Target, a concanavalin A-like lectin/glucanase domain protein from Mycena: MGLKASAYDNCGSVKSGEIFTQRSDILYGSFRMEARVPSVPGVVFGFFTFFSDTQEQDIEFLSSDPDYYQRLHYTNQPGQLDNGDVDPDSQKDVEVPVADFTTFGVHRFDWLPAATTYSYDGTSDGGNSVKSSTTVTKNVPTTPSSSSTSGAMAIPTGQFSRGPPTADAVATLKYVNLYFNSTTLSAAPFGSQCSAAGNIAPCNV

Starting antibody Fv: VH: EVQLQQSGAELARPGASVKLSCKASGYIFTNSAMQWVKQRPGQGLEWIGAIDGDGGDTRYIQNFKGKATLTADKSSSTAYMQLSSLASEDSAVYYCARTRKSFFLIQFNYWGQGTSVTVSS VL: DIVMTQSPASLSMAIGEKVTIRCITSTDVDYKLNWYQQKPGEPPKLLISEAFRLAPGVPSRFSSSGYGTDFVFTIENMLSEDVADYYCLQTDSYPFTFGGGTKLEIK

Folding the sequences together gives this model.
């Protein structure tokens, strides 16, 4: 399954692709996406939960980064201080040496009341395991939310405000697996589903 | 506490120009876009255009090209709309509205109080 | 430009009744449709984004559904405070366009 951001046309629109849950009762869980990101500059791909500007947590890839194939942006929103600078306690700019995100790997965040743990699991060109884990304890969302899987969108930047990609940028997904607590689903059905999935943390939130 | 404070009511003659302001506070102005919306008395909402806070890029609906000019001043976190060649159909309330800073979700989540423009002979 | 056909133009309902408002788009906008409430003398207020997502603080008696070109906004159990004008807005493509609005009154 592919998500696509299309090149800007002379009609003035830039289309983007997104998959999201219609449910908005998700509160804590484990969110996993096996995917590869495109190599076309000018897009952001994200995997996130959302309720509001201050109740959001994100995995983002910025294809305009010089080393986008090994750089991840993890944010528990808001990711900036009042003066506009990056808040290093809520936004983590993570380099995963020897990773190549243009090949398939698993991007994951585990959402608990006190922390969001972001992780990557893939392989290098030599076939060796490449793993990374980053925990953010600031601005952890506390409200029932929806989840949106990977989207692609054109990013104009300030002095480079013409920013749509010059060709279609396609992120390819193998799967998106969401293991979560529901504020409207009773614990018993969730417990049964979690047991069938092998009791993967954080099924017992 | 995001706030959008718009300038006061304008009374103008046909053919004149007015410049409306929308001063933002409580968020980083350069991280968002500002939308402008028209509402004539007893009528619906009409999108005019938008201006990006960091790059100054503008977009307009066809009916307002040449009528409206959007600008922004980053240092004062203020967006402006100039309406030129005023006519009676330009009498309306004009709103500014902020879009949230998300690449994936576009929402006009905060609105100014509106500025009334009255064009009379 | 995407044409938004909102119906009905006006609606009178008794307290406790179900309100249904439709918005039909001339082109597929996926999920990218928002709903706004505007009370007399006030600016519009975001109620629903992305066709389904309740904005912070919006009561659960408000809901919406739809995808593509046909969208429905619903108020379960109307209250007197729900008297307002309602608008859909597509945010799929510039220029963004509003529906014509629905005036909701108490019967």

Numbering is sequential along each chain; HC and LC mark the antibody's heavy and light chains, and unmarked residues are the target's. The site centers on strands carrying Phe20, Val44, Phe48 and Phe50, with acidic Glu18, Asp53 and Glu56 alongside. Every structure and effect here comes from computation, not measurement. Each mutant is built on the reference, the best design so far.

One mutant has aspartate in place of HC Asn31, serine for HC Gly55, threonine for HC Arg100 and serine for LC Phe52. The originals respectively hydrogen-bond to Gln80, graze Gly158, form salt bridges with Asp53 and Glu56, and pack against Phe20. Is the predicted effect beneficial, detrimental or neutral? Severely detrimental. No reliable binding mode emerges, perhaps because charge pairing and aromatic packing go together.

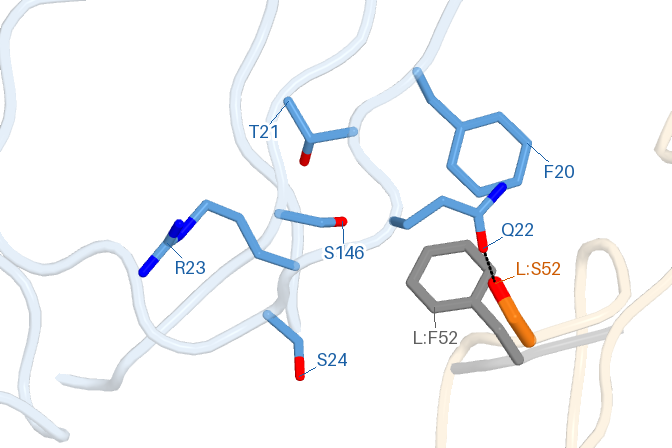
Serine (orange) in place of LC Phe52 (gray), near target Phe20, Gln22 and Ser146 (blue). These views use one predicted model apiece and draw its polar contacts as dashes; the text goes by what most predictions agree on, which may be fewer bonds.

Take histidine in place of HC Ser102, which lacks steady contact; proline for HC Phe103, against Val44, Met153 and Ile155; isoleucine for HC Leu105, against Phe48 and Phe50; and tyrosine for LC Ser93, grazing Ser13 and Lys15. Would this mutant beat the reference? Most likely, yes, and it becomes the reference. HC His102 packs against Phe48 and hydrogen-bonds to Glu56, while LC Tyr93 rests on Ser13. HC Pro103 keeps only Val44, and HC Ile105 keeps both rings. The added contacts plausibly outweigh those lost.

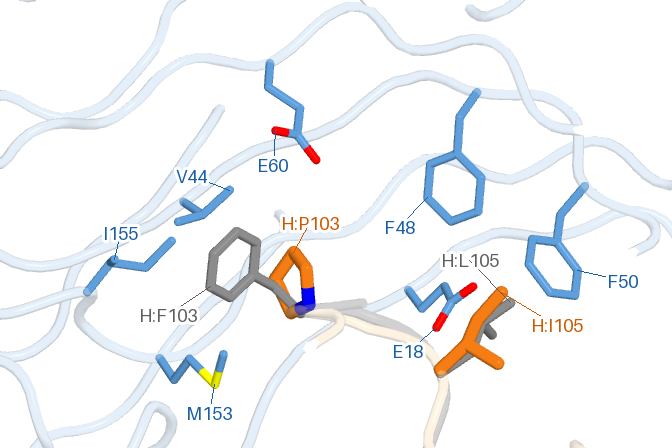
Proline for HC Phe103 and isoleucine for HC Leu105, near Val44, Phe48 and Phe50.

HC Asp52 now touches Phe160, HC Asn109 hydrogen-bonds to Asp53, and LC Tyr93 touches Ser13. With asparagine, serine and glycine in their respective places, is binding predicted to tighten? No, it loosens. The antibody shifts and all these contacts fade, probably in part because serine and glycine lack the reach.

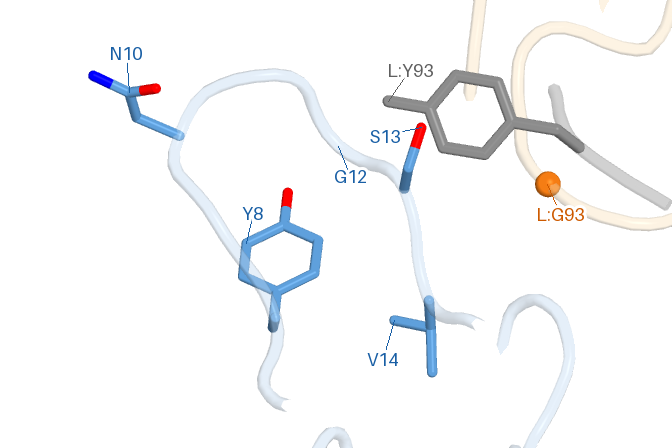
Glycine for LC Tyr93, near Gly12 and Ser13.

Consider histidine in place of HC Arg59, against Phe160; tryptophan for HC Ile105, against Phe48 and Phe50; alanine for HC Ile106, without steady contact; and serine for LC Lys32, hydrogen-bonded to Ser16. Is binding likely improved, impaired or maintained? Likely badly impaired. The model finds no convincing placement; tryptophan may be too bulky for the space beside those rings.

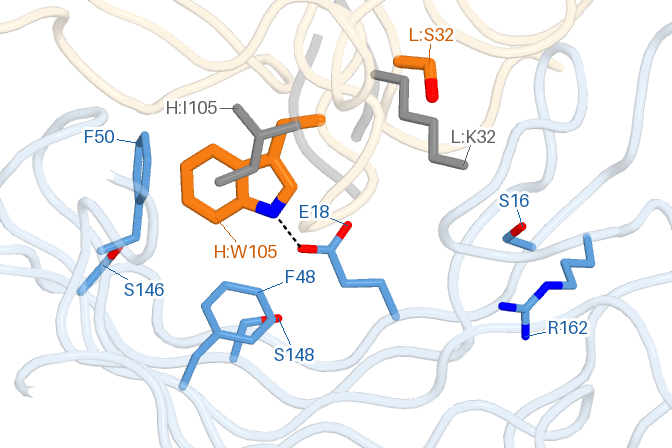
Tryptophan for HC Ile105 and serine for LC Lys32, near Ser16, Phe48 and Phe50.

HC Arg98 pairs with Asp53, HC Phe104 lies across Val44 to Gly46, Phe48 and Ser150 to Ala152, and LC Phe52 meets Phe20, Gln22 and Ser146. Which way do serine, leucine and glutamine, respectively, shift predicted affinity? Downward. The salt bridge disappears, HC Leu104 loses the Val44 to Gly46 stretch, and LC Gln52 retains only Phe20. Flat rings seem to cover these surfaces better.

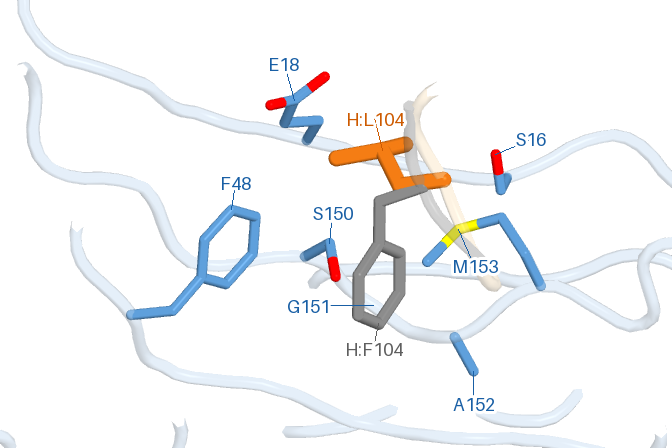
Leucine for HC Phe104, near Phe48, Ser150 and Met153.

Suppose lysine stands in place of both HC Ile28, against Gln80 and Gly84, and the strand-covering HC Phe104, with asparagine for HC Asp57, hydrogen-bonded to Phe160's backbone. Would this be expected to raise or lower binding? Lower it sharply. The Gln80 packing and that hydrogen bond go, and HC Lys104 reaches only Glu18 and Phe48. A flexible, charged chain probably suits this largely nonpolar patch poorly.

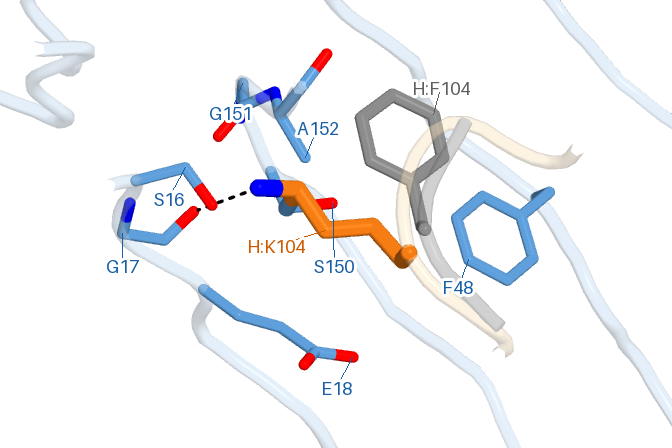
Lysine for HC Phe104, near Glu18 and Phe48.

Another mutant has serine in place of HC Arg100, partner to Asp53 and Glu56; tyrosine for HC Phe104, across the strands; and serine for LC Asp30, grazing Ser16. Is the prediction beneficial, detrimental or neutral? Strongly detrimental. HC Tyr104 keeps the packing and adds hydrogen bonds to the backbone of Val44 to Gly46, but the antibody shifts and HC Ser100 forms no salt bridges. The missing charge is the likelier cause, though tyrosine is not cleared.

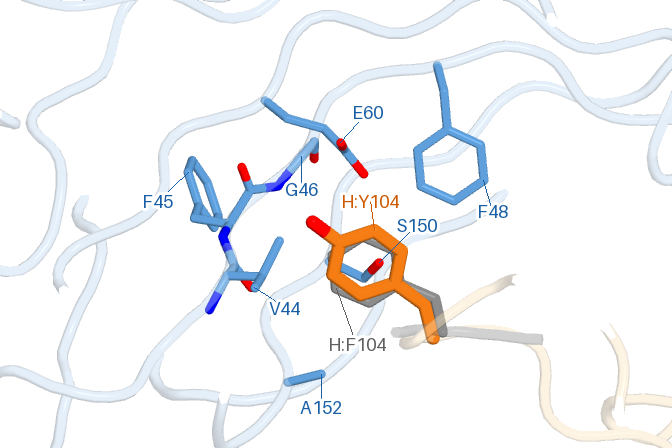
Tyrosine for HC Phe104, near Val44, Phe45, Gly46 and Phe48.

Try tyrosine in place of HC Ile28, on Gln80 and Gly84; tryptophan for HC Asp52, on Phe160; and asparagine for the salt-bridging HC Arg100. Would this beat the reference? Probably not; it would fall short. The new rings find Asn83 and Thr157 respectively, but HC Asn100 only skims Asp53. Again, a neutral residue seems unable to serve the acidic pair.

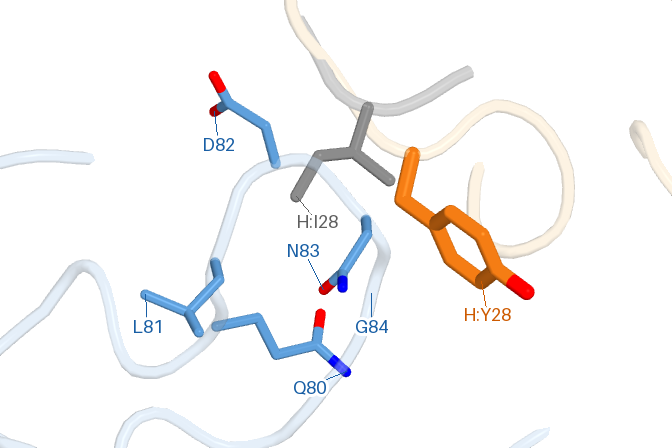
Tyrosine for HC Ile28, near Gln80, Asn83 and Gly84.

HC Ala33 and HC Arg59 touch Phe160, and LC Tyr31 touches Phe20. With leucine, glycine and phenylalanine in their respective places, is predicted binding tighter? No, about as tight. HC Leu33 still meets Phe160 as HC Gly59 nearly lets go. LC Phe31 stays on Phe20, suggesting the tyrosine hydroxyl contributes little here.

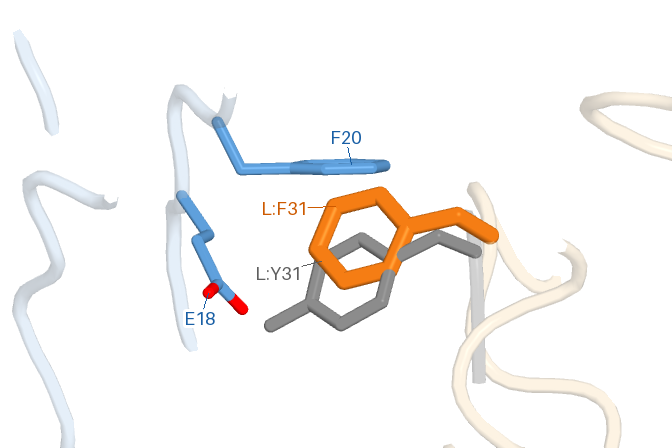
Phenylalanine for LC Tyr31, near Glu18 and Phe20.

Now take glycine in place of HC Asn31, hydrogen-bonded to Gln80; lysine for HC Arg98, paired with Asp53; leucine for HC Ile105, on Phe48 and Phe50; and proline for LC Asp28, whose backbone hydrogen-bonds to Lys15. Is binding likely improved, impaired or maintained? Likely impaired. Leucine keeps its packing, but the antibody moves and those polar links lapse. Lysine only brushes Asp53, so arginine's reach and shape may matter beyond its charge.

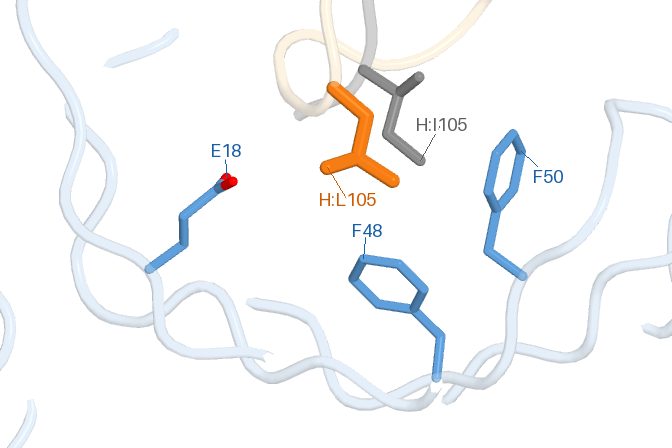
Leucine for HC Ile105, near Phe48 and Phe50.

Histidine goes in place of both HC Arg98, paired with Asp53, and LC Arg53, on Phe50 and Ser146, with glutamate for LC Asp92, paired with Lys15. Which way does predicted affinity move? Downward. LC His53 hydrogen-bonds to Phe51's backbone and LC Glu92 to Ser16, but both original salt bridges vanish. Short and mostly neutral, histidine is probably a poor partner for Asp53.

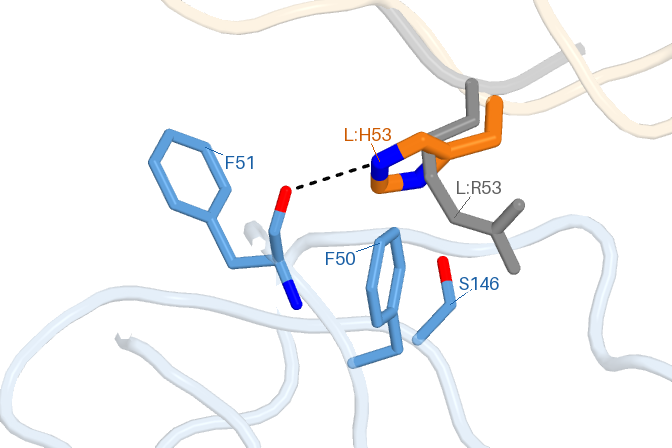
Histidine for LC Arg53, near Phe50, Phe51 and Ser146.

Consider phenylalanine in place of HC Pro103, on Val44; aspartate for HC Asn109, hydrogen-bonded to Asp53; asparagine for LC Tyr31, on Phe20; and aspartate for LC Tyr93, on Ser13. Should binding rise or fall? Fall, most likely. Each position keeps its neighbor, but HC Asp109 brings negative charge beside Asp53, which loses its salt bridge to HC Arg100. Repulsion is a plausible cause.

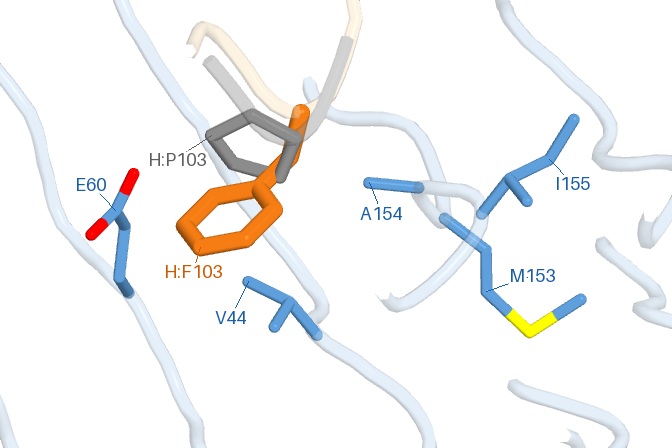
Phenylalanine for HC Pro103, near Val44 and Glu60.

What about asparagine in place of HC Gly53, without steady contact; leucine for HC Gln107, on Phe50; and aspartate for HC Asn109, Asp53's hydrogen-bond partner: beneficial, detrimental or neutral? Detrimental, by prediction. HC Asn53 finds no partner and HC Leu107 keeps Phe50, leaving the like charges at Asp53 as the main suspect.

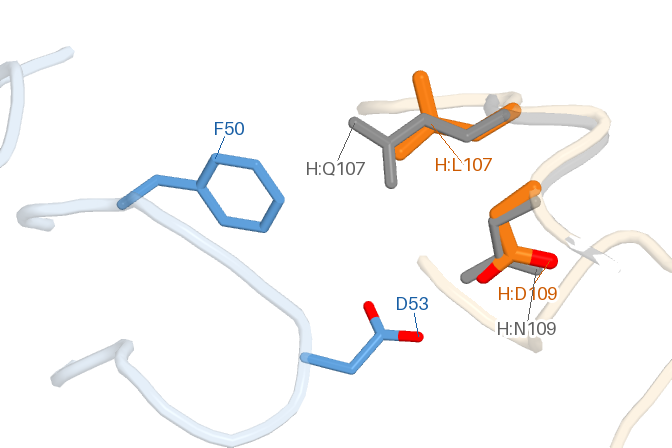
Leucine for HC Gln107 and aspartate for HC Asn109, near Phe50 and Asp53.

Take serine in place of HC Asn31, hydrogen-bonded to Gln80; histidine for LC Tyr31, on Phe20; and tyrosine for LC Asp92, paired with Lys15. Would this beat the reference? Most likely, yes, and it takes over as reference. The antibody shifts, serine keeps Gln80, and LC Tyr92 packs against Lys15 without the salt bridge. LC His31 keeps Phe20 and hydrogen-bonds to Glu18, which also pairs with LC Lys32. Engaging Glu18 may explain the gain, although no replacement is isolated.

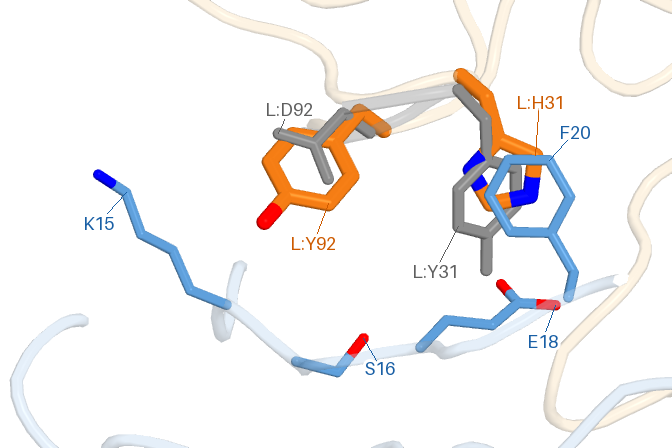
Histidine for LC Tyr31 and tyrosine for LC Asp92, near Lys15, Glu18 and Phe20.

HC Lys101 grazes Gly158 and Gln159, LC Pro56 packs against Phe51, and LC Tyr94's backbone hydrogen-bonds to Ser13. With methionine, leucine and asparagine in their respective places, is predicted binding tighter? No, weaker. Leucine keeps Phe51, but methionine makes no steady contact and the Ser13 bond lapses as the antibody shifts. These small losses explain the result only partly.

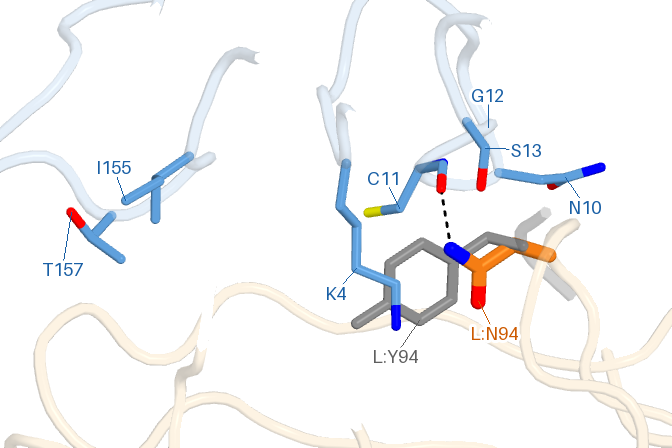
Asparagine for LC Tyr94, near Cys11, Gly12 and Ser13.

The best design overall carries HC Ser31, His102, Pro103 and Ile105 with LC His31, Tyr92 and Tyr93: VH: EVQLQQSGAELARPGASVKLSCKASGYIFTSSAMQWVKQRPGQGLEWIGAIDGDGGDTRYIQNFKGKATLTADKSSSTAYMQLSSLASEDSAVYYCARTRKHPFIIQFNYWGQGTSVTVSS VL: DIVMTQSPASLSMAIGEKVTIRCITSTDVDHKLNWYQQKPGEPPKLLISEAFRLAPGVPSRFSSSGYGTDFVFTIENMLSEDVADYYCLQTYYYPFTFGGGTKLEIK

It is predicted to bind far better than the start, with moderate confidence in the modelled interface.

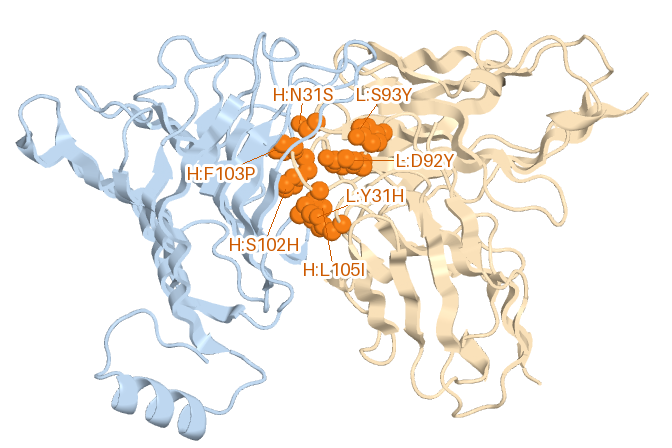
The final complex, target pale blue and antibody pale orange, with changed side chains as orange spheres.

Because replacements came in groups, the lessons for single positions are inferences. The predictions favor a nonpolar center: phenylalanine at HC 104 across the strands, a medium-sized aliphatic residue at HC 105 against Phe48 and Phe50, and an aromatic ring at LC 52 on Phe20. Asp53 and Glu56 appear to want arginines at HC 98 and 100, supported by hydrogen bonds from HC Asn109 and HC His102. Toward the edges, the favored design offers Glu18 a histidine and a lysine at LC 31 and 32, Lys15 and Ser13 tyrosines at LC 92 and 93, and Gln80 a small polar residue at HC 31. The predictions argue against giving up either arginine, placing an acid beside Asp53, putting leucine or lysine at HC 104, or crowding HC 105 with tryptophan.